# A minibinder on the strands of a lipocalin-like domain

A tryptophan, set among other aromatic side chains and bordered by charged ones, marked the site addressed here. It lay on a strand of the target, a lipocalin-like domain-containing protein from Flavobacteriaceae. Mutations were made one at a time in a 94-residue helical minibinder, and each variant was compared with the best so far, called the working design. All structures and effects on binding were computed rather than measured, and may be mistaken.

Target sequence: MKYTLLILLLTFTSLNTFGQDSDRTYLRHDHNYSTTYSYGITEITIHSDSTFTWKSWNVNNKKEWKTYKEYEPEISNGKITRNGEYYILTEYRNGNKTDFNWTVKFNDKRLNFYYPNKNEKLKISAKYKRI

Starting binder sequence: MEELFQLVEYFLELISKVKSSPLQIEYMEKLKEAIAKKDFKAIRENVEILFVLQSIAFLEGKEKGDNSLLVMNPRQMGFLRDLYKHIISDLDKQ

A model of the two together, with the target as the first chain:
């Protein structure tokens, strides 16, 4: 009895540890040159429940980027579906599906964006690295 | 080369997902025409103009606190910026 409960706890804990695809967060930061300058930081988090969170921060310059988490991000959320070897991130805003979706691949090191409607292997240049 | 035109078409597609001003619509049509003619100088000029116009529209929406689906959010605008950089880099190689 005692060992049976312990085995169940270890099994449950192991499933939560190994079967829990822990949140995978991918970080991008770079200069934003548009009408004004800023330094942008973005995080994309892939959740085990097939949802995603996409956070963005802007700071005044590159030197401030390491303290970005002290500021409030702007946040997008959405749902993940599979399309062959790609995942589709469908963006939601206030519970409503937007017209925006993103074709991605991700692994233990990187998340890459792809052009969705033509050559599916056309990678969009962006450096999202796992943290 | 074919990849460049696909990226520019994607740029147009993303901009079309939000509200466009009459001026943006004018330059979107010019860009479509430039793509059809494979005119790299015109493509560059119209992509640069459209990126500026979309950046202004984004900042105006942000200043007004507009959270509607008619304006880009910072993640959408950031992705458009990454795509813009990619397109310009490829055009610089032409």
């Amino acid at each position: 009895m005692k060992y049976t409960l312990l085995i169940l706890l270890l099994t449950f804990t192991s499933l939560n540890t190994f079967g829990q695809d822990s949140d995978r967060t991918y970080l991008r930061h770079d200069h934003n040159y548009s009408t004004t300058y800023s330094y942008g930081i973005t995080e994309i988090t892939i959740h085990s429940d097939s949802t995603f969170t996409w956070k963005s921060w802007n700071v005044n310059n590159k030197k401030e980027w390491k303290t970005y988490k002290e500021y409030e991000p702007e946040i997008s959320n959405g749902k993940i579906t599979r399309n062959g070897e790609y995942y589709i991130l469908t963006e939601y805003r206030n519970g409503n599906k937007t017209d925006f979706n993103w074709t991605v691949k991700f692994n233990d090191k990187r998340l890459n964006f792809y052009y969705p409607n033509k050559n599916e292997k056309l990678k969009i240049s962006a450096k999202y690295k796992r943290i | 080369m074919e990849e460049l035109f696909q990226l520019v078409e994607y740029f147009l597609e993303l901009i079309s997902k939000v509200k466009s001003s009459p001026l943006q619509i004018e330059y979107m049509e010019k860009l479509k025409e430039a793509i059809a003619k494979k005119d790299f100088k015109a493509i560059r000029e119209n992509v640069e103009i459209l990126f500026v116009l979309q950046s202004i529209a984004f900042l105006e929406g942000k200043e007004k606190g507009d959270n509607s689906l008619l304006v880009m959010n910072p993640r959408q605008m950031g992705f458009l910026r990454d795509l813009y950089k990619h397109i310009i880099s490829d055009l610089d190689k032409q």

The tryptophan was the target's Trp102. The binder's helix 4 lay across it and the neighbouring strands, while helix 1, helix 3 and the loop preceding helix 4 met the target's surrounding loops.

## Helix 4 against the strands

With proline in place of the binder's Arg75, predicted affinity rose. Arginine had formed a salt bridge with the target's Glu74 and hydrogen bonds to its Ser56, Ser76 and nearby backbone. Proline simply packed against the target's Trp54 and Ser76. Its compact ring, often well tolerated in the first turn of a helix, may have fitted more easily. This variant became the working design.

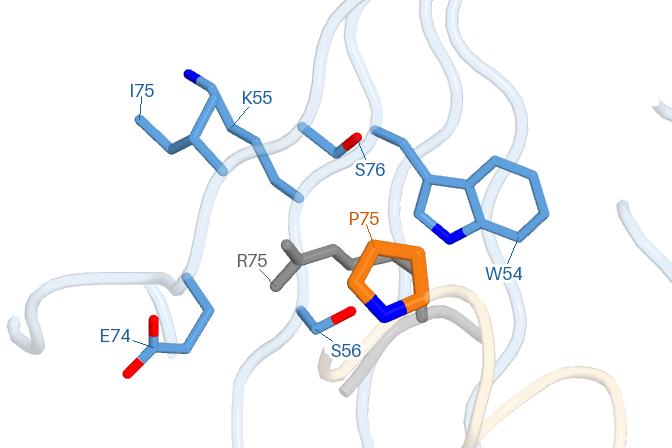
Proline in place of Arg75 near the target's Trp54, Glu74 and Ser76, with the old side chain gray, the new one orange and target residues blue. The close-ups each come from a single predicted structure, whose polar contacts are dashed; a bond that most other predictions lack is treated as absent in the text.

Arginine in place of the binder's His86 made a far poorer predicted binder. Histidine had rested on the target's Ile124 and Ser125 and hydrogen-bonded to the Ser125 backbone. Arginine reached the backbone of the target's Lys123 instead and lost the packing, suggesting that a flexible chain could not stand in for the ring.

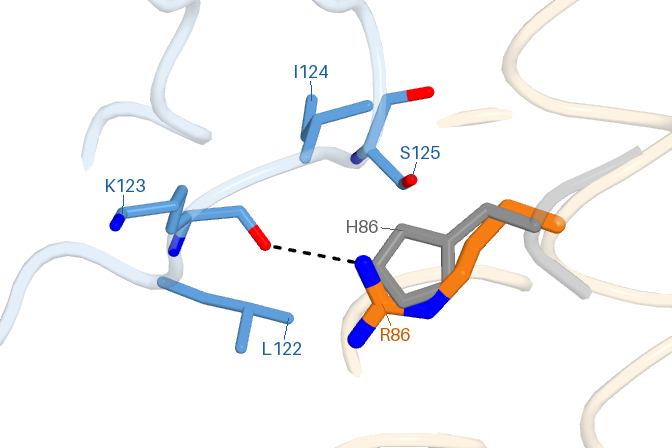
Arginine in place of His86, with the target's Lys123, Ile124 and Ser125.

Tryptophan in place of the binder's Asp82 sent computed binding sharply down. Aspartate had formed a salt bridge with the target's Arg28 and packed against its Ala126. The variant could not be placed reliably on the target, so lost charge and added bulk were only plausible causes.

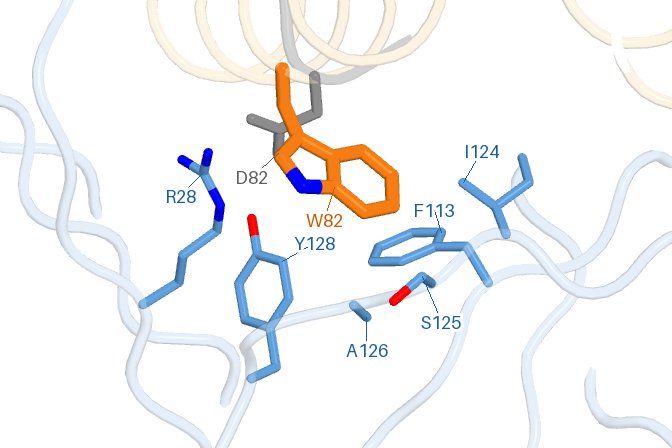
Tryptophan in place of Asp82, with the target's Arg28, Ala126 and Tyr128.

With methionine in place of the binder's Gln76, predicted affinity fell steeply. Glutamine had hydrogen-bonded to the target's Glu91 and Arg93 while packing on its Phe100 and Trp102. Methionine kept the aromatic contacts but lost the hydrogen bonds, and some helix 1 packing also disappeared. The position seemed to need a polar tip.

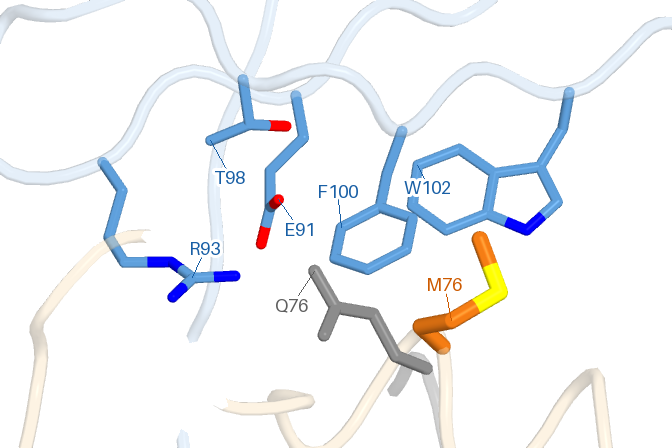
Methionine in place of Gln76, with the target's Glu91, Arg93, Phe100 and Trp102.

Alanine in place of the binder's Phe79 lowered computed binding greatly. The phenyl ring had lain against the target's Trp102 and Phe113, whereas the methyl group reached only Trp102. The mutation probably left a gap in this hydrophobic patch.

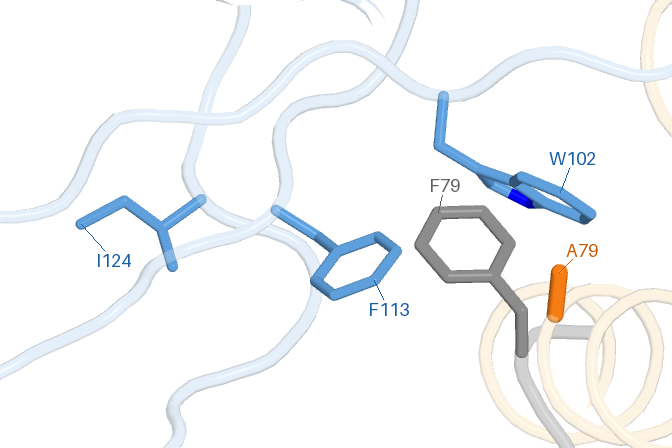
Alanine in place of Phe79, with the target's Trp102 and Phe113.

## Helix 3, the loop and the far end of helix 4

With alanine in place of the binder's Ser55, predicted affinity stayed about level. This helix 3 serine had only grazed the target's Ser34, and alanine made similarly faint contact with Ser34 and Thr35. The hydroxyl appeared to contribute little, and the mutation was not kept.

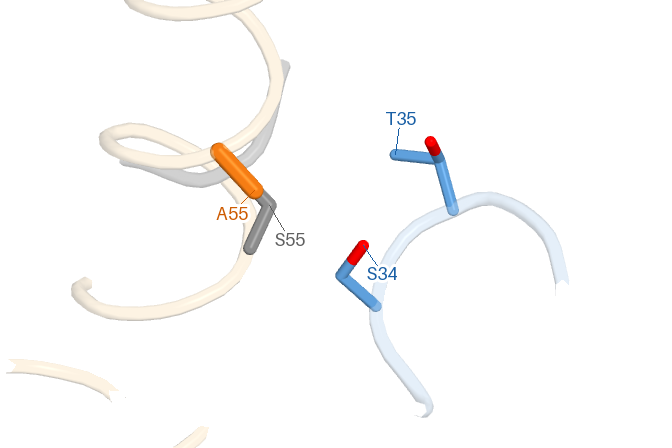
Alanine in place of Ser55, with the target's Ser34 and Thr35.

Tyrosine in place of the binder's Asp82 gave a much poorer predicted binder. As with tryptophan, no dependable arrangement of the complex emerged. Neither large, neutral ring could have reproduced the salt bridge to the target's Arg28, although size and charge could not be separated as explanations.

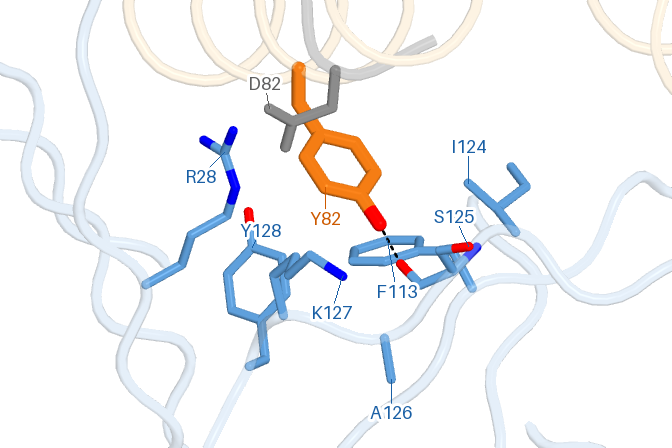
Tyrosine in place of Asp82, with the target's Arg28, Ala126 and Tyr128.

Asparagine in place of the binder's His86 brought a large fall in predicted affinity. Its amide hydrogen-bonded to the target's Tyr115 and left Ile124 and Ser125, while the binder's Lys17 lost its hold on the target's Asp99. A polar group alone apparently could not do the work of histidine.

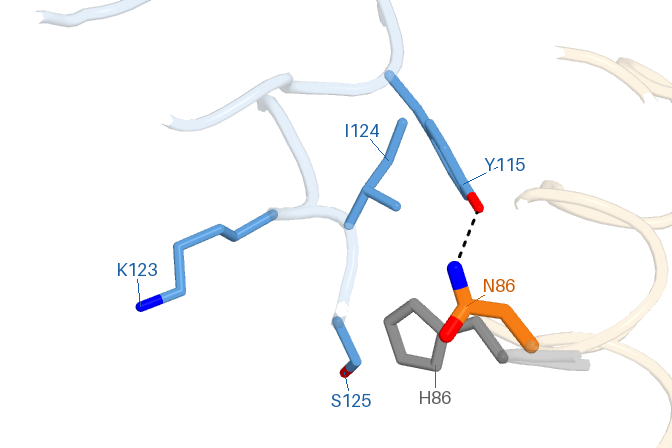
Asparagine in place of His86, with the target's Tyr115, Ile124 and Ser125.

With aspartate in place of the binder's Ser68, computed binding hardly moved. Both loop residues hydrogen-bonded to the target's Arg93 through their own backbone, an interaction that need not depend on the side chain. The added negative charge formed no salt bridge, and serine was retained.

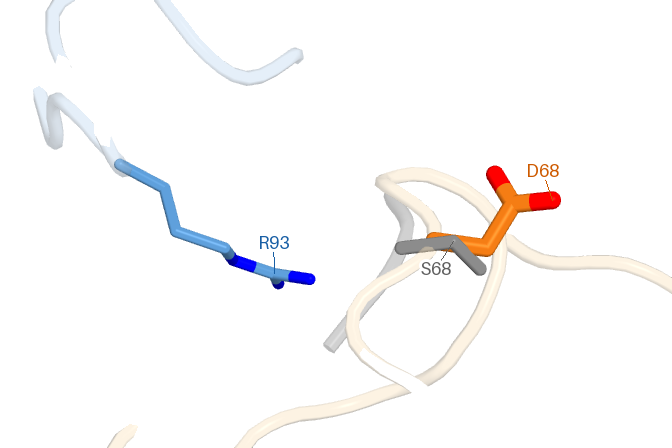
Aspartate in place of Ser68, with the target's Arg93.

Phenylalanine in place of the binder's Leu69 left predicted affinity essentially unchanged. Leucine had packed on the target's Arg93 and Thr98, and the ring extended this to Asn96 and Lys97. Spreading over a polar target loop seemed to offer little, so leucine stayed.

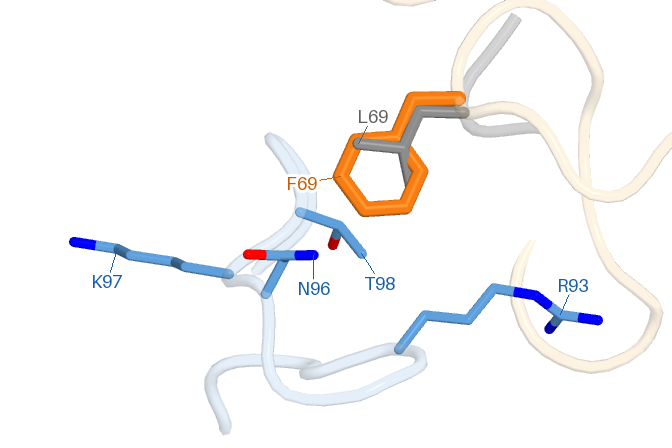
Phenylalanine in place of Leu69, with the target's Arg93, Asn96, Lys97 and Thr98.

Aspartate in place of the binder's His86 lowered computed binding. Like asparagine, it turned to the target's Tyr115 and gave up Ile124 and Ser125. Helix 1 also changed partners, leaving the target's Leu122 as the binder's Glu3 formed a salt bridge with the target's Lys123. That bridge may have softened the loss, which was smaller than with arginine or asparagine.

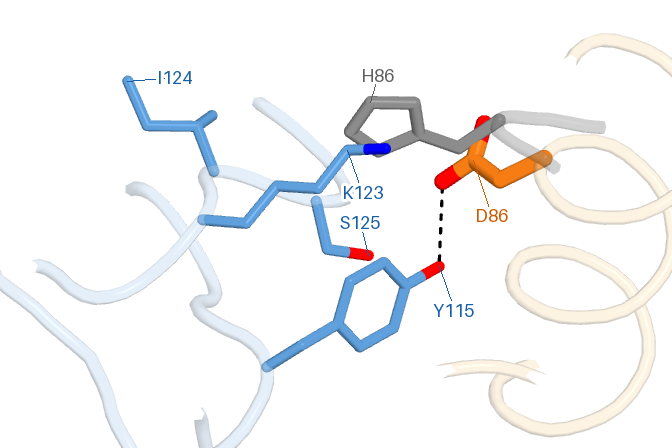
Aspartate in place of His86, with the target's Tyr115, Lys123, Ile124 and Ser125.

## Helix 4 and the loop leading into it

With histidine in place of the binder's Pro75, predicted affinity fell. Histidine touched more of the target than proline had, hydrogen-bonding to Ser56, Ser76 and the Trp54 backbone, but helix 1 lost its packing on the target's Leu122. Like the original arginine, it made polar contacts yet fared worse than proline, suggesting that compactness or rigidity mattered more here.

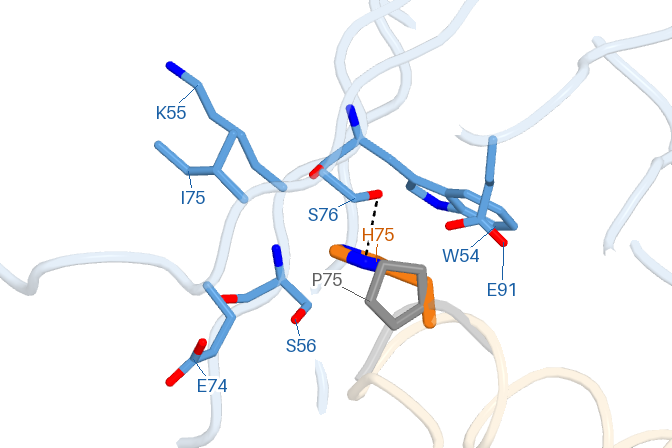
Histidine in place of Pro75, with the target's Trp54, Ser56 and Ser76.

Methionine in place of the binder's Leu69 produced a comparable predicted binder. It kept contact with the target's Thr98 and exchanged Arg93 for Asn96 and Lys97. Which of these loop residues it touched seemed unimportant, and the working design was unchanged.

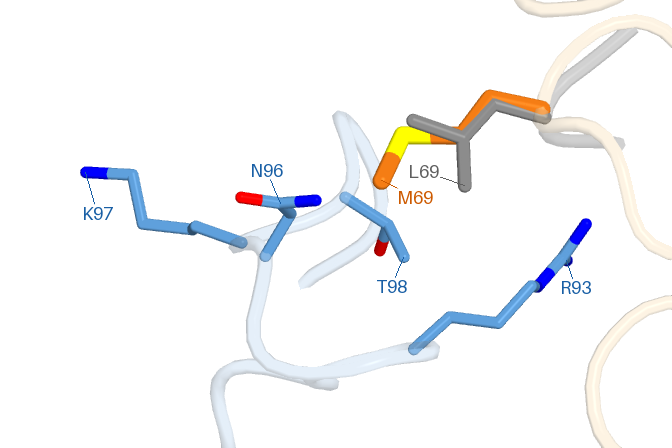
Methionine in place of Leu69, with the target's Arg93, Asn96, Lys97 and Thr98.

Tyrosine in place of the binder's Leu83 drove computed binding far down. Leucine had only brushed the target's Ile124, and the variant yielded no trustworthy model of the complex. So slight a contact did not explain the loss; the larger ring may have crowded the interface or disturbed the binder's own packing.

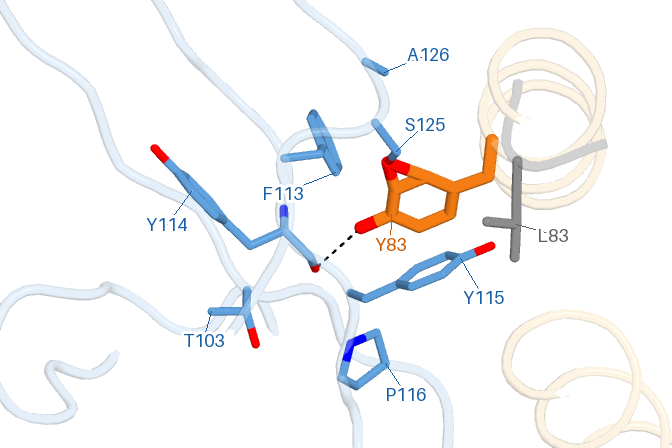
Tyrosine in place of Leu83, with the target's Phe113, Tyr115 and Pro116.

With isoleucine in place of the binder's Gln76, predicted affinity dropped heavily. Isoleucine still packed on the target's Glu91, Phe100 and Trp102 but could not hydrogen-bond to Glu91 or Arg93. Together with methionine, it suggested that covering these charged residues without a polar partner was costly.

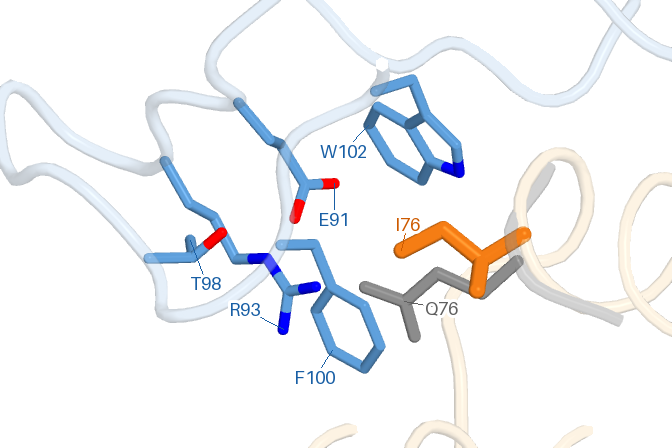
Isoleucine in place of Gln76, with the target's Glu91, Arg93, Phe100 and Trp102.

Glycine in place of the binder's Pro74 raised computed binding. Proline had packed against the target's Glu74, whereas glycine made a backbone hydrogen bond to it. Unlike proline, glycine has a free backbone NH, and its small size may have let the helix settle closer. The binder's Asn73 regained a hydrogen bond to the target's Ser76, and the binder's Pro75 now touched the target's Ser56. This variant became the working design, carrying both Gly74 and Pro75.

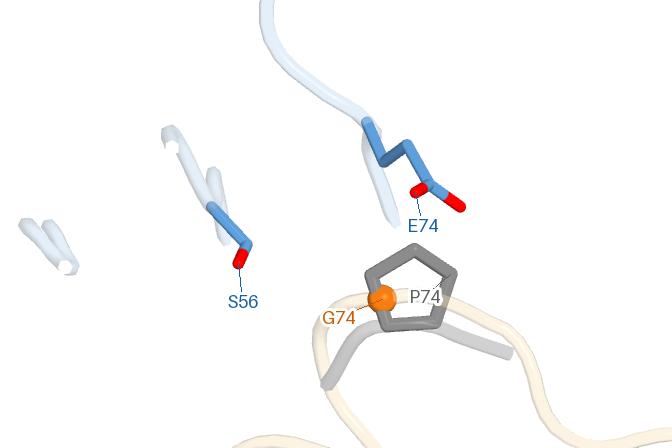
Glycine in place of Pro74, with the target's Ser56 and Glu74.

## The flanks of the interface

With aspartate in place of the binder's Ser55, predicted affinity held steady. Where serine had scarcely reached the target, aspartate hydrogen-bonded to the side chain and backbone of the target's Thr35. Such bonds at a rim may only replace bonds to water, and the binder's Asp82 also lost its hydrogen bond to the target's Tyr128. Serine was kept.

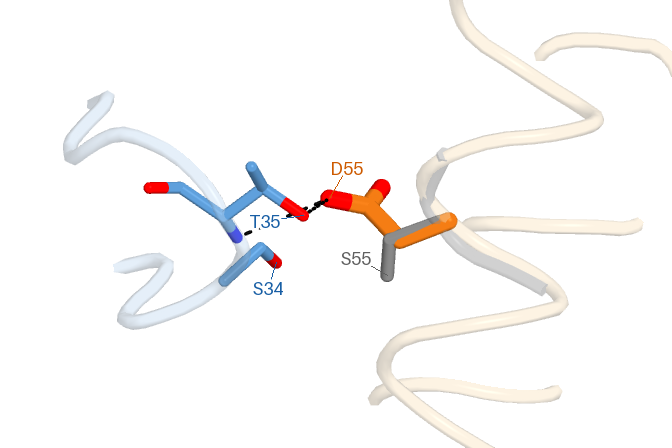
Aspartate in place of Ser55, with the target's Ser34 and Thr35.

Tyrosine in place of the binder's Gln6 made a markedly poorer predicted binder. Glutamine had packed on the target's Tyr115 and Lys118, while tyrosine lay against Pro116 and Asn117 and hydrogen-bonded to their backbone. Along helix 1, the binder's Leu7, Tyr10 and Glu13 lost contacts with the target's Leu122, Ile124 and Tyr115, respectively. The ring probably displaced the helix.

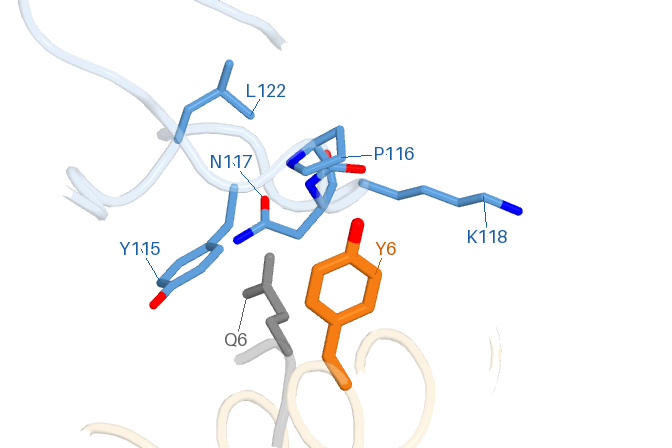
Tyrosine in place of Gln6, with the target's Tyr115, Pro116, Asn117 and Lys118.

Valine in place of the binder's Leu69 made no appreciable difference to computed binding. The shorter side chain kept the target's Arg93 and lost Thr98, again suggesting a tolerant position. It was not carried forward.

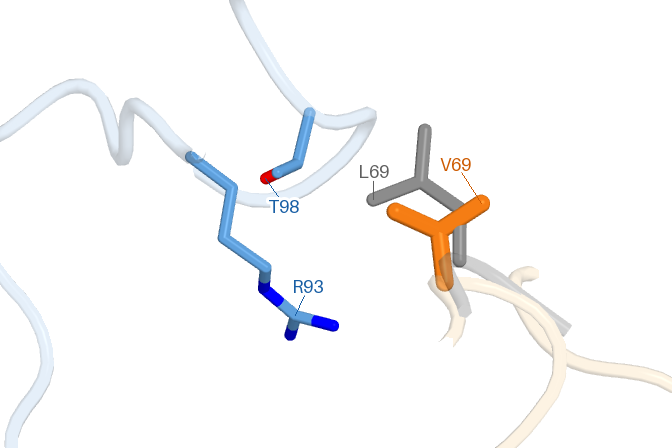
Valine in place of Leu69, with the target's Arg93 and Thr98.

## What the target asked of a binder

The best design had glycine in place of Pro74 and proline in place of Arg75. It was a far better predicted binder than the starting design, with a confidently modelled interface.

Final binder sequence: MEELFQLVEYFLELISKVKSSPLQIEYMEKLKEAIAKKDFKAIRENVEILFVLQSIAFLEGKEKGDNSLLVMNGPQMGFLRDLYKHIISDLDKQ

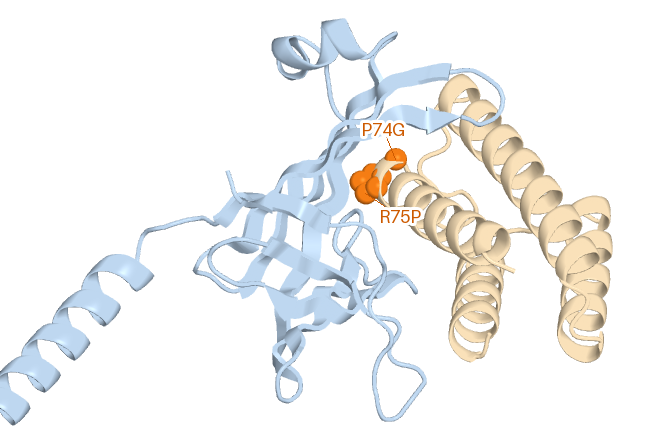
The final complex, with the target pale blue, the binder pale orange and the side chains that differ from the start as orange spheres.

The predictions favored an interface carried by helix 4. At its start, they preferred glycine at binder position 74, offering its backbone to the target's Glu74, and compact proline at 75 against the target's Trp54. Binder position 76 called for glutamine, which could pack on the target's Phe100 and Trp102 while hydrogen-bonding to its Glu91. Position 79 was well served by a phenyl ring on the target's Trp102 and Phe113, position 82 by a small acidic residue facing its Arg28, and position 86 by histidine on its Ile124 and Ser125.

Binder positions 55, 68 and 69 tolerated every replacement tried, and extra contacts there brought no predicted gain. The models argued against large aromatic residues at binder positions 6, 82 and 83, nonpolar side chains at 76, shrinking the ring at 79 to a methyl group, and new polar contacts that came at the expense of existing packing.